# Reshaping a minibinder's interface with NrdR

The surface covered by this minibinder ran from a charged patch of strands and loop near the target's N-terminus, across several helices, to a row of hydrophobic side chains near its C-terminus. The target was NrdR, a bacterial transcriptional repressor.

Target sequence: MPKIIKQRNNMREPFNEQKLREGLYRALEKRPVGEEEVEKLIEDIKKDIRATGEREVKSRLIGEVIMKRLRGLDEVAFIRFASVYRRFEDITEFSEEVEKLTKD

Starting binder sequence: MELTYEDFKEILLKAIKKVKDEKKQEKVFDIIAEYMLIGNSEEDLKFLKEVLRFAAKSYKKEFAKEKLKDHYYDVGILGDSEIQEVVKEVLEEM

Predicted complex (target, then binder):
């Protein structure tokens, strides 16, 4: 498995399948998705990441692969995960979104 | 307009204090989570910890705890153990 390039600081961290597994089980624990489906999802995500042929991949790519595979499996889990993976580009955009929430 | 990280921090802390609707509070947590992935310095970890502590103190305990657990696992998936540790520390204080 390739190493993960953290978008936050461009440092590398080894891919951790157990953290992937734990996160996906958390995301799907209240969904009508069985253990066999979650294990297949994990293997499909690993396969997609390896198919890039890269020795190191950005965490953004991992997020995109997960969103793609979750959407095909359970749309509710996909929507929840996608809500924390939007593509704001700078703090001005974050500030504007926060200010919208304070409107009556 | 040029906003600083201190400007954003102040805006975010004010919103946490003002927002009472649980659906909007959920969106506040979503914005924080997404920002964590873009931040690019050690000061961002300190900022994150401060903001998460304030939110956890300001909102209903069980609601905030579940959102922080979501953060913990989401960050674990994306491979940032430093942010994951910050979220864990806040959870342990609750």
């Amino acid at each position: 498995m390739p190493k993960i390039i953290k978008q936050r600081n461009n440092m590398r961290e080894p891919f951790n399948e157990q953290k992937l597994r734990e996160g996906l089980y958390r995301a799907l624990e209240k969904r009508p998705v069985g253990e066999e489906e979650v294990e297949k999802l994990i293997e499909d995500i690993k396969k997609d990441i390896r198919a890039t042929g890269e020795r190191e991949v950005k965490s953004r790519l991992i997020g995109e692969v997960i969103m793609k595979r979750l959407r095909g499996l359970d749309e509710v889990a996909f929507i929840r995960f996608a809500s924390v993976y939007r593509r704001f580009e700078d703090i001005t955009e974050f500030s504007e979104e926060v200010e919208k929430l304070t409107k009556d | 307009m040029e906003l600083t990280y201190e400007d954003f921090k102040e805006i975010l802390l004010k919103a946490i204090k003002k927002v009472k609707d649980e659906k909007k509070q959920e969106k506040v947590f979503d914005i924080i989570a997404e920002y964590m992935l873009i931040g690019n310095s050690e000061e961002d970890l300190k900022f994150l910890k401060e903001v998460l502590r304030f939110a956890a103190k300001s909102y209903k305990k069980e609601f905030a705890k579940e959102k922080l657990k979501d953060h913990y696992y989401d960050v674990g998936i994306l491979g940032d153990s430093e942010i994951q540790e910050v979220v864990k520390e806040v959870l342990e204080e609750m």

All structures and binding outcomes here were predicted by computer, and none was measured. Each step mutated the baseline, the best binder so far. Mutated residues belong to the binder, and the partners they touch belong to NrdR.

## 1. Leu45Phe + Glu66Gln + Leu78Met

Binder Leu45 grazed target Arg8, Glu66 formed a salt bridge and a backbone hydrogen bond with Arg26, and Leu78 rested against Ile62 and Tyr85. Computed binding went down sharply. No reliable bound structure emerged, so losing the charge at position 66 was only one possible cause.

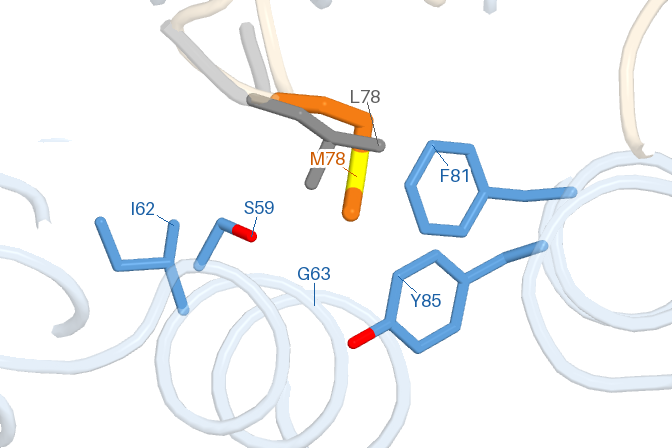
Leu78Met, with the old side chain gray, the new one orange and target residues, including Ile62, Phe81 and Tyr85, blue. Here and below, any dashes link polar atoms that lie close in one sampled model; some don't hold up in repeat predictions, and the text doesn't count them.

## 2. Lys24Glu + Val28Ile + Lys69Pro

Lys24 and, more faintly, Val28 touched target Leu101, while Lys69 lay against Arg26. The combination was predicted to be very damaging. The binder could not be placed with confidence. Proline may have disrupted its fourth helix, though the other mutations could also have contributed.

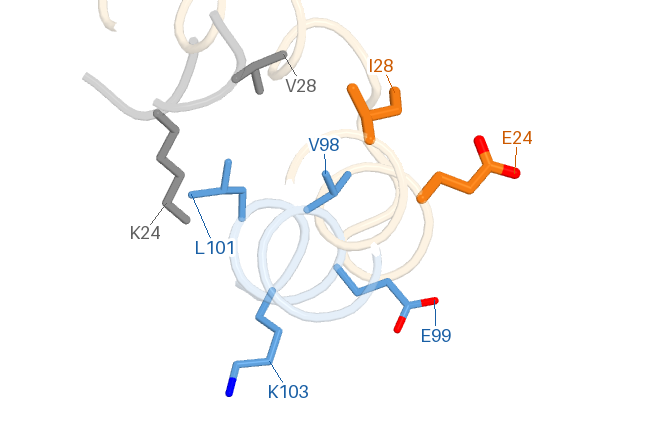
Lys24Glu + Val28Ile, overlaid on the earlier design's pose, near target Val98 and Leu101.

## 3. Glu34Ser

Glu34, in the binder's second helix, touched target Val84 and Phe94 and hydrogen-bonded to the backbone of the Arg86–Phe88 loop. The mutation was predicted to be advantageous and entered the baseline. Serine bonded to the backbone of Val84 instead and stayed against Phe88 and Phe94. A small, neutral side chain probably cost less to bury there than a carboxylate.

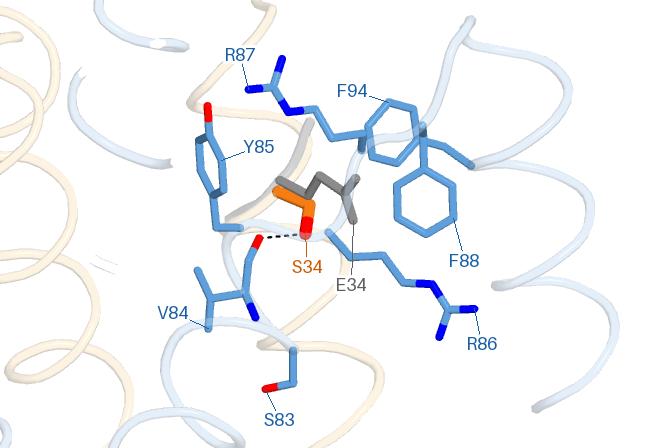
Glu34Ser beside target Val84, Arg86, Phe88 and Phe94.

## 4. Asp30Phe

Asp30, a helical turn earlier, only brushed target Ser83 and Val84. The predicted effect was strongly negative. The ring packed against both, but binder Lys18 lost its hydrogen bond to Thr102, and binder Leu78 left Ile62. The added bulk may have shifted the whole binder.

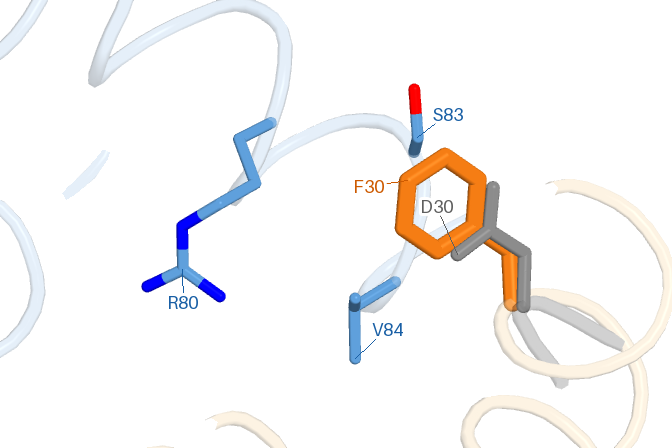
Asp30Phe near target Arg80, Ser83 and Val84.

## 5. Tyr73Phe + Ile77Met

In the binder's fourth helix, Tyr73 covered target Glu22, Gly23 and Arg26, and Ile77 met Leu20, Gly23 and Ile66. Computed binding went up, and both mutations were kept. Phe73 had the same partners, while Met77 also reached Leu24 and Phe81. Flexible methionine plausibly filled this hydrophobic pocket better, although this step alone did not separate the two mutations.

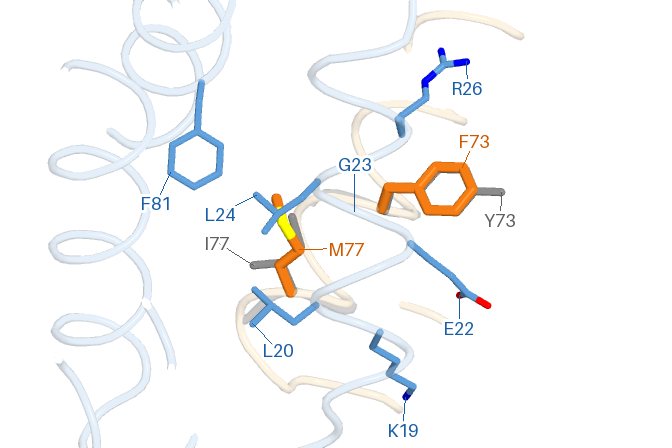
Tyr73Phe + Ile77Met with target Leu20, Gly23, Leu24, Arg26 and Phe81.

## 6. Phe8Lys + Phe73Tyr

Phe8, in the binder's first helix, touched target Ile91, Phe94 and Ser95, and Phe73 lay over Glu22, Gly23 and Arg26. The pair was predicted to be tolerated, without gain, so the baseline stood. Tyr73 retained those partners, but Lys8 found no stable ones. Binder Leu12 and Ile31 took up contact with Phe94, perhaps compensating.

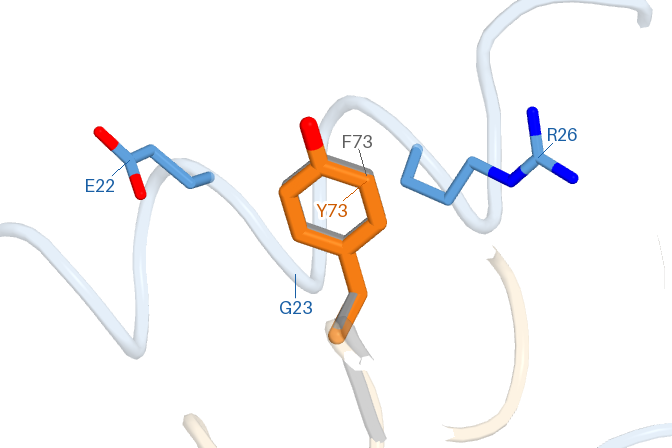
Phe73Tyr beside target Glu22, Gly23 and Arg26.

## 7. Leu12Phe

Leu12, also in the first helix, leaned on target Val98. Computed binding hardly moved, and the mutation was not kept. The ring additionally reached Phe94, but other binder residues already covered that side chain, possibly leaving little to gain.

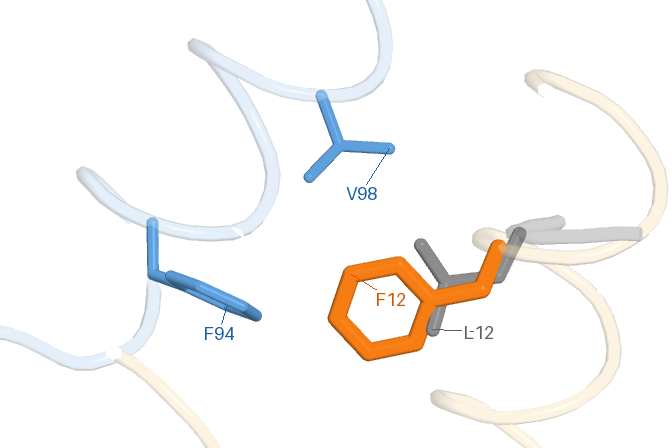
Leu12Phe with target Phe94 and Val98.

## 8. Leu12Ala + Tyr35Asp + Glu82Ala

Leu12 touched target Val98, Tyr35 touched Phe94, and Glu82 formed salt bridges with Lys6 and Arg8. The set was predicted to be harmful. All those interactions disappeared, and the replacements made glancing contact at most. Lost hydrophobic packing, lost charge pairing or both could have been responsible.

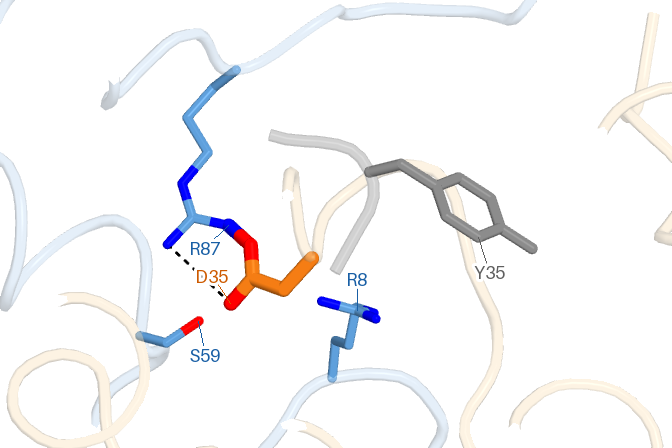
Tyr35Asp near target Arg8, Ser59 and Arg87, with the old binder overlaid on the new pose.

## 9. Phe73Tyr

Phe73 sat against target Glu22, Gly23 and Arg26. Restoring its hydroxyl was predicted to be harmless but no improvement, and the baseline kept phenylalanine. Either ring met the same partners, and their near equivalence pointed to Ile77Met as the source of the gain in step 5.

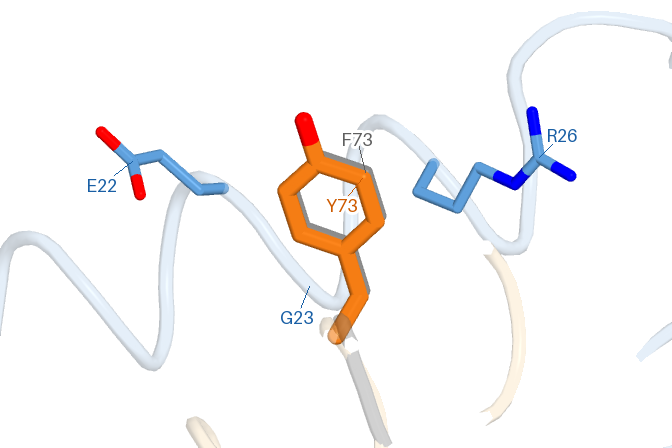
Phe73Tyr against target Glu22, Gly23 and Arg26.

## 10. Lys69Arg + Asp80Asn

Lys69 contacted target Arg26. Asp80, in a binder loop, touched Lys6 and paired with Arg8, close to the like charge of Glu13. Computed binding went down steeply. Both new residues only skimmed the target. Losing the salt bridge may have outweighed any relief from repulsion, and arginine may have fitted poorly beside target Arg26.

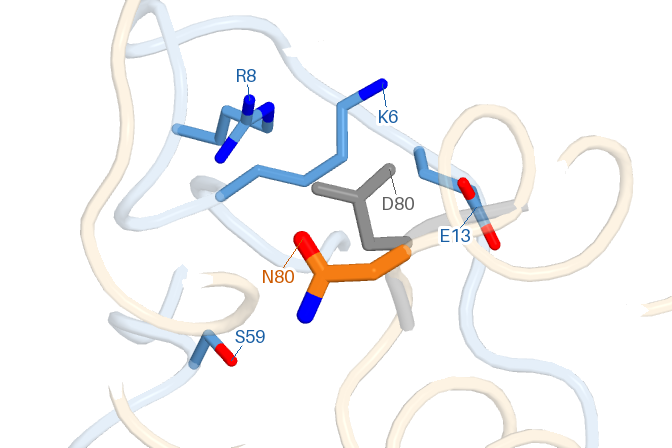
Asp80Asn among target Lys6, Arg8, Glu13 and Ser59.

## 11. Leu45Val + Gly79Leu

Leu45 lay just within reach of target Arg8, and the loop residue Gly79 grazed Ile4, Lys6 and Glu13. These mutations were expected to hurt severely. With no trustworthy model of the complex, contacts could not explain why. Glycine allows unusual backbone angles, which the loop may have needed.

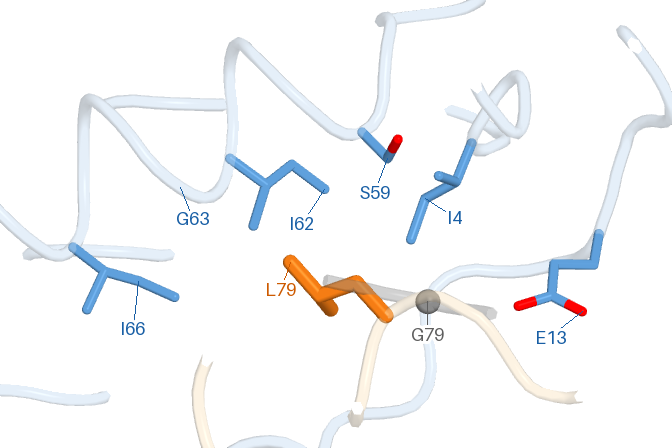
Gly79Leu near target Ile4, Glu13 and Ile62.

## 12. Glu66Ala + Leu78Lys

Glu66 paired with target Arg26, and Leu78 nestled against Ile62 and Tyr85. The predicted effect was negative and large. Again no dependable binding mode was found. Removing a salt bridge and putting a charge among hydrophobic groups were both plausible causes, but as in step 1, the two positions changed together.

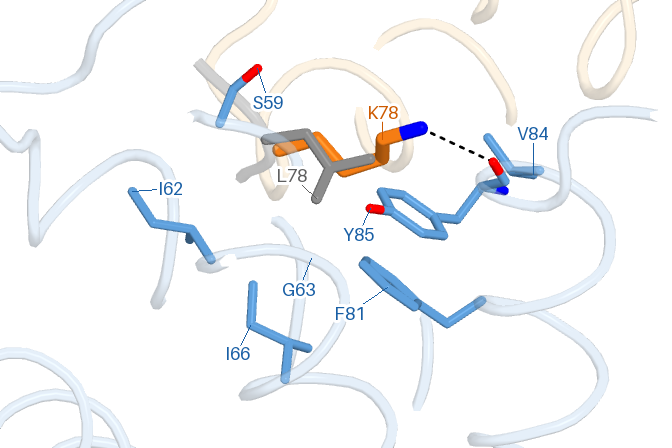
Leu78Lys with target Ile62, Phe81 and Tyr85.

## 13. Met77Val + Gly79Gln

Met77 occupied the pocket of target Leu20, Gly23, Leu24, Ile66 and Phe81, while Gly79 brushed Ile4, Lys6 and Glu13. Computed binding went down. Val77 fell short of Leu20. Gln79 packed against Ile4, Phe15 and Ile62 and bonded to the backbone of Asn16, but binder Glu66 lost its backbone hydrogen bond to Arg26. An underfilled pocket or a displaced loop may have outweighed the new contacts.

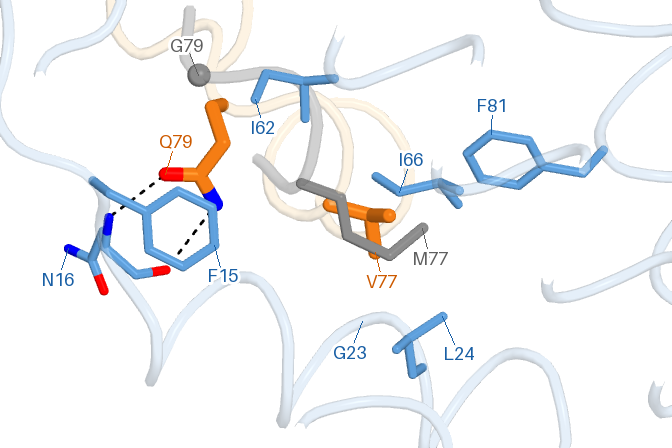
Met77Val + Gly79Gln near target Phe15, Asn16, Leu24 and Ile66.

## 14. Leu37Tyr

Leu37, late in the binder's second helix, touched target Tyr85. The mutation was predicted to be neutral and was left out. Tyrosine met the same partner, so its extra size apparently added nothing useful.

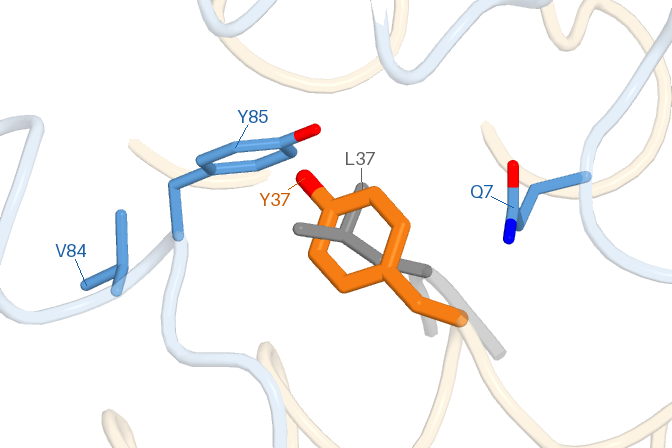
Leu37Tyr beside target Val84 and Tyr85.

## 15. Ile31Leu

Ile31 faced Glu97 and Val98 on the target's last helix. The change was predicted to be helpful and joined the baseline. Leu31 also reached Phe88 and Leu101, and binder Leu12 gained Phe94, although binder Lys18 and Ser34 lost hydrogen bonds to the target backbone. Branching farther from the main chain probably let leucine fit this hydrophobic surface better.

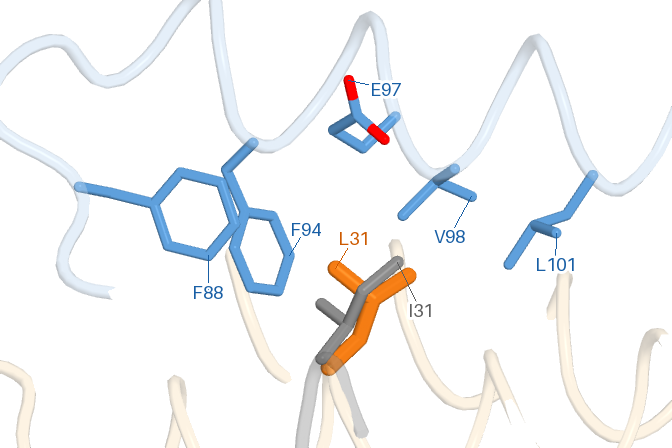
Ile31Leu among target Phe88, Phe94, Glu97, Val98 and Leu101.

## 16. Asp74Phe

Asp74, in the fourth helix, formed a salt bridge with target Arg80 and touched Phe81 and Val84. Computed binding stayed about level, leaving the baseline unchanged. The ring spread across Arg26, Ala27, Arg80, Phe81 and Val84, while binder Asp70 took over the salt bridge. Gains and losses seemed to cancel.

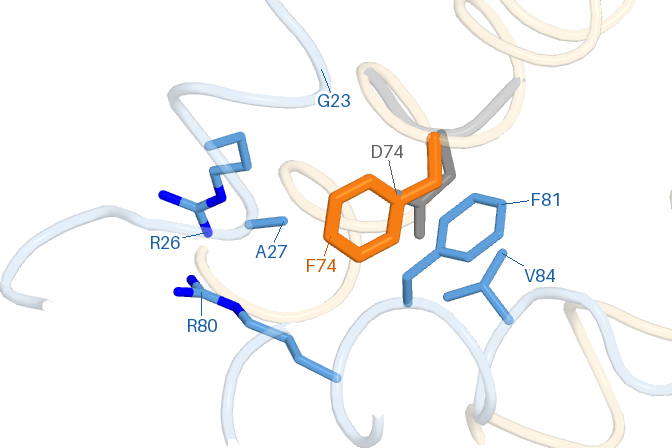
Asp74Phe with target Arg26, Ala27, Arg80, Phe81 and Val84.

## 17. Phe8Leu + Ile11Leu + Asp74Phe

Phe8 touched target Ile91 and Phe94, Ile11 touched Val98, and Asp74 paired with Arg80. Together the mutations were expected to help, and all were carried forward. Leu8 kept its partners, Leu11 moved to Ser95, and Phe74 packed as in step 16. Binder Leu12 gained Val98, and binder Lys18 recovered its bond to Thr102. Since Asp74Phe alone had been neutral, the gain likely required one or both leucines, possibly in concert with the ring.

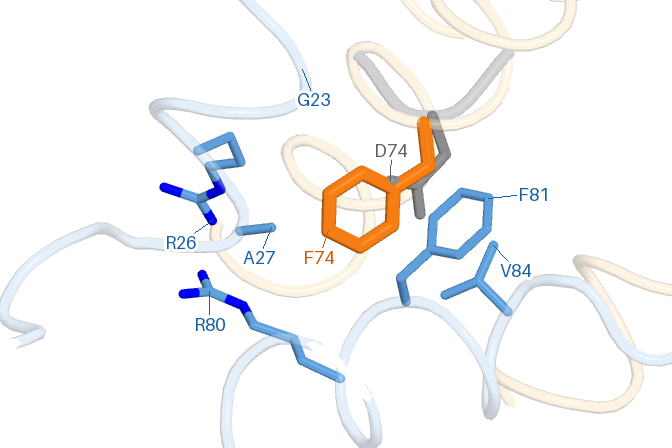
Asp74Phe amid target Arg26, Ala27, Arg80, Phe81 and Val84.

## 18. Gly79Tyr + Ile83Trp

Gly79 made only faint contact with target Ile4, Lys6 and Glu13, and Ile83 rested on Arg8. The pair was predicted to be damaging. Trp83 stayed on Arg8, while Tyr79 reached Ile4, Phe15, Asn16, Lys19 and Ile62. However, binder Gln84 lost its hydrogen bond to Lys19, and binder Asn40 left Asn9. Either bulky residue may have disturbed its surroundings.

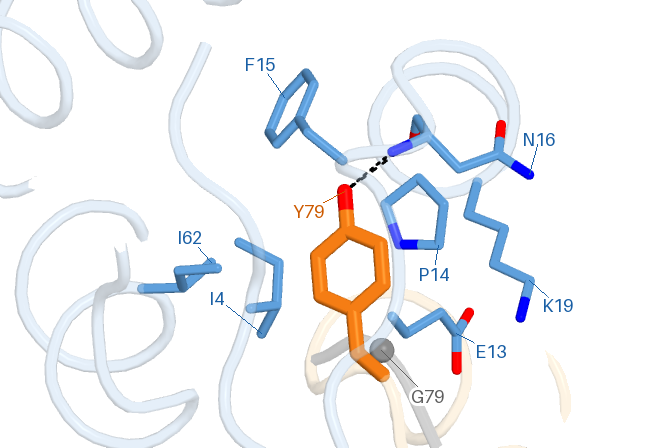
Gly79Tyr near target Ile4, Phe15, Asn16, Lys19 and Ile62.

## 19. Leu31Val + Glu66Asp + Phe74Tyr

Leu31 touched target Phe88, Phe94, Glu97, Val98 and Leu101. Glu66 paired with Arg26, and Phe74 covered the patch around Ala27 and Phe81. Computed binding went down. Asp66 and Tyr74 preserved their interactions, whereas Val31 retained only Phe94 and Leu101. The shorter valine was thus the likeliest cause, though it was not tested alone.

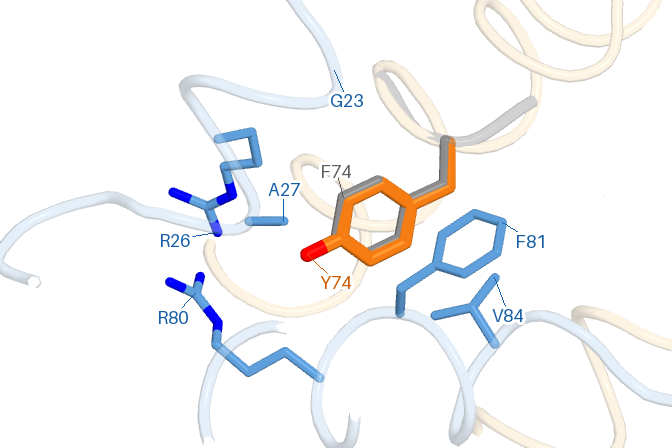
Phe74Tyr beside target Arg26, Ala27, Arg80 and Phe81.

## The resulting design

The best design came from step 17, with computed binding far above that of the start. It carried Phe8Leu + Ile11Leu + Ile31Leu + Glu34Ser + Tyr73Phe + Asp74Phe + Ile77Met.

Final binder sequence: MELTYEDLKELLLKAIKKVKDEKKQEKVFDLIASYMLIGNSEEDLKFLKEVLRFAAKSYKKEFAKEKLKDHYFFVGMLGDSEIQEVVKEVLEEM

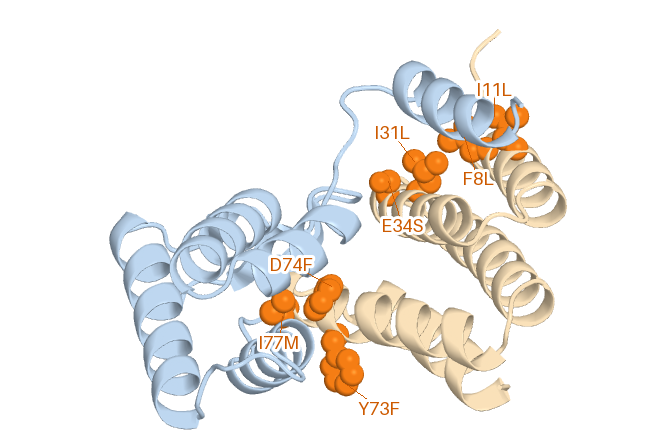
The final complex, with NrdR pale blue, the binder pale orange and side chains that differ from the start as orange spheres.

## What NrdR wants from a binder

The predictions favored well-fitted hydrophobic side chains at two sites: binder Leu31 against the target's last helix, and binder Met77 in the pocket around target Leu20, Leu24 and Phe81. They also preferred serine to glutamate at binder position 34, beside the target's loop backbone. Leucines at binder positions 8 and 11 were favored in combination with Phe74. Position 73 accepted phenylalanine or tyrosine, and rings at 12 and 37 brought no predicted gain.

The favored designs all kept acidic residues facing NrdR's basic ones, with binder Glu66 and Asp70 at target Arg26, and binder Asp80 and Glu82 at target Lys6 and Arg8. They also retained binder Lys69, Leu78 and Gly79. This evidence was less direct, because Asp70 was never varied and the others changed only alongside further mutations.

The predictions argued against phenylalanine at binder position 30 and, more tentatively, against proline in the fourth helix, neutralizing those acids, shortening residues 31 or 77, and adding a side chain at 79. New local contacts often failed to raise computed binding when interactions elsewhere were lost.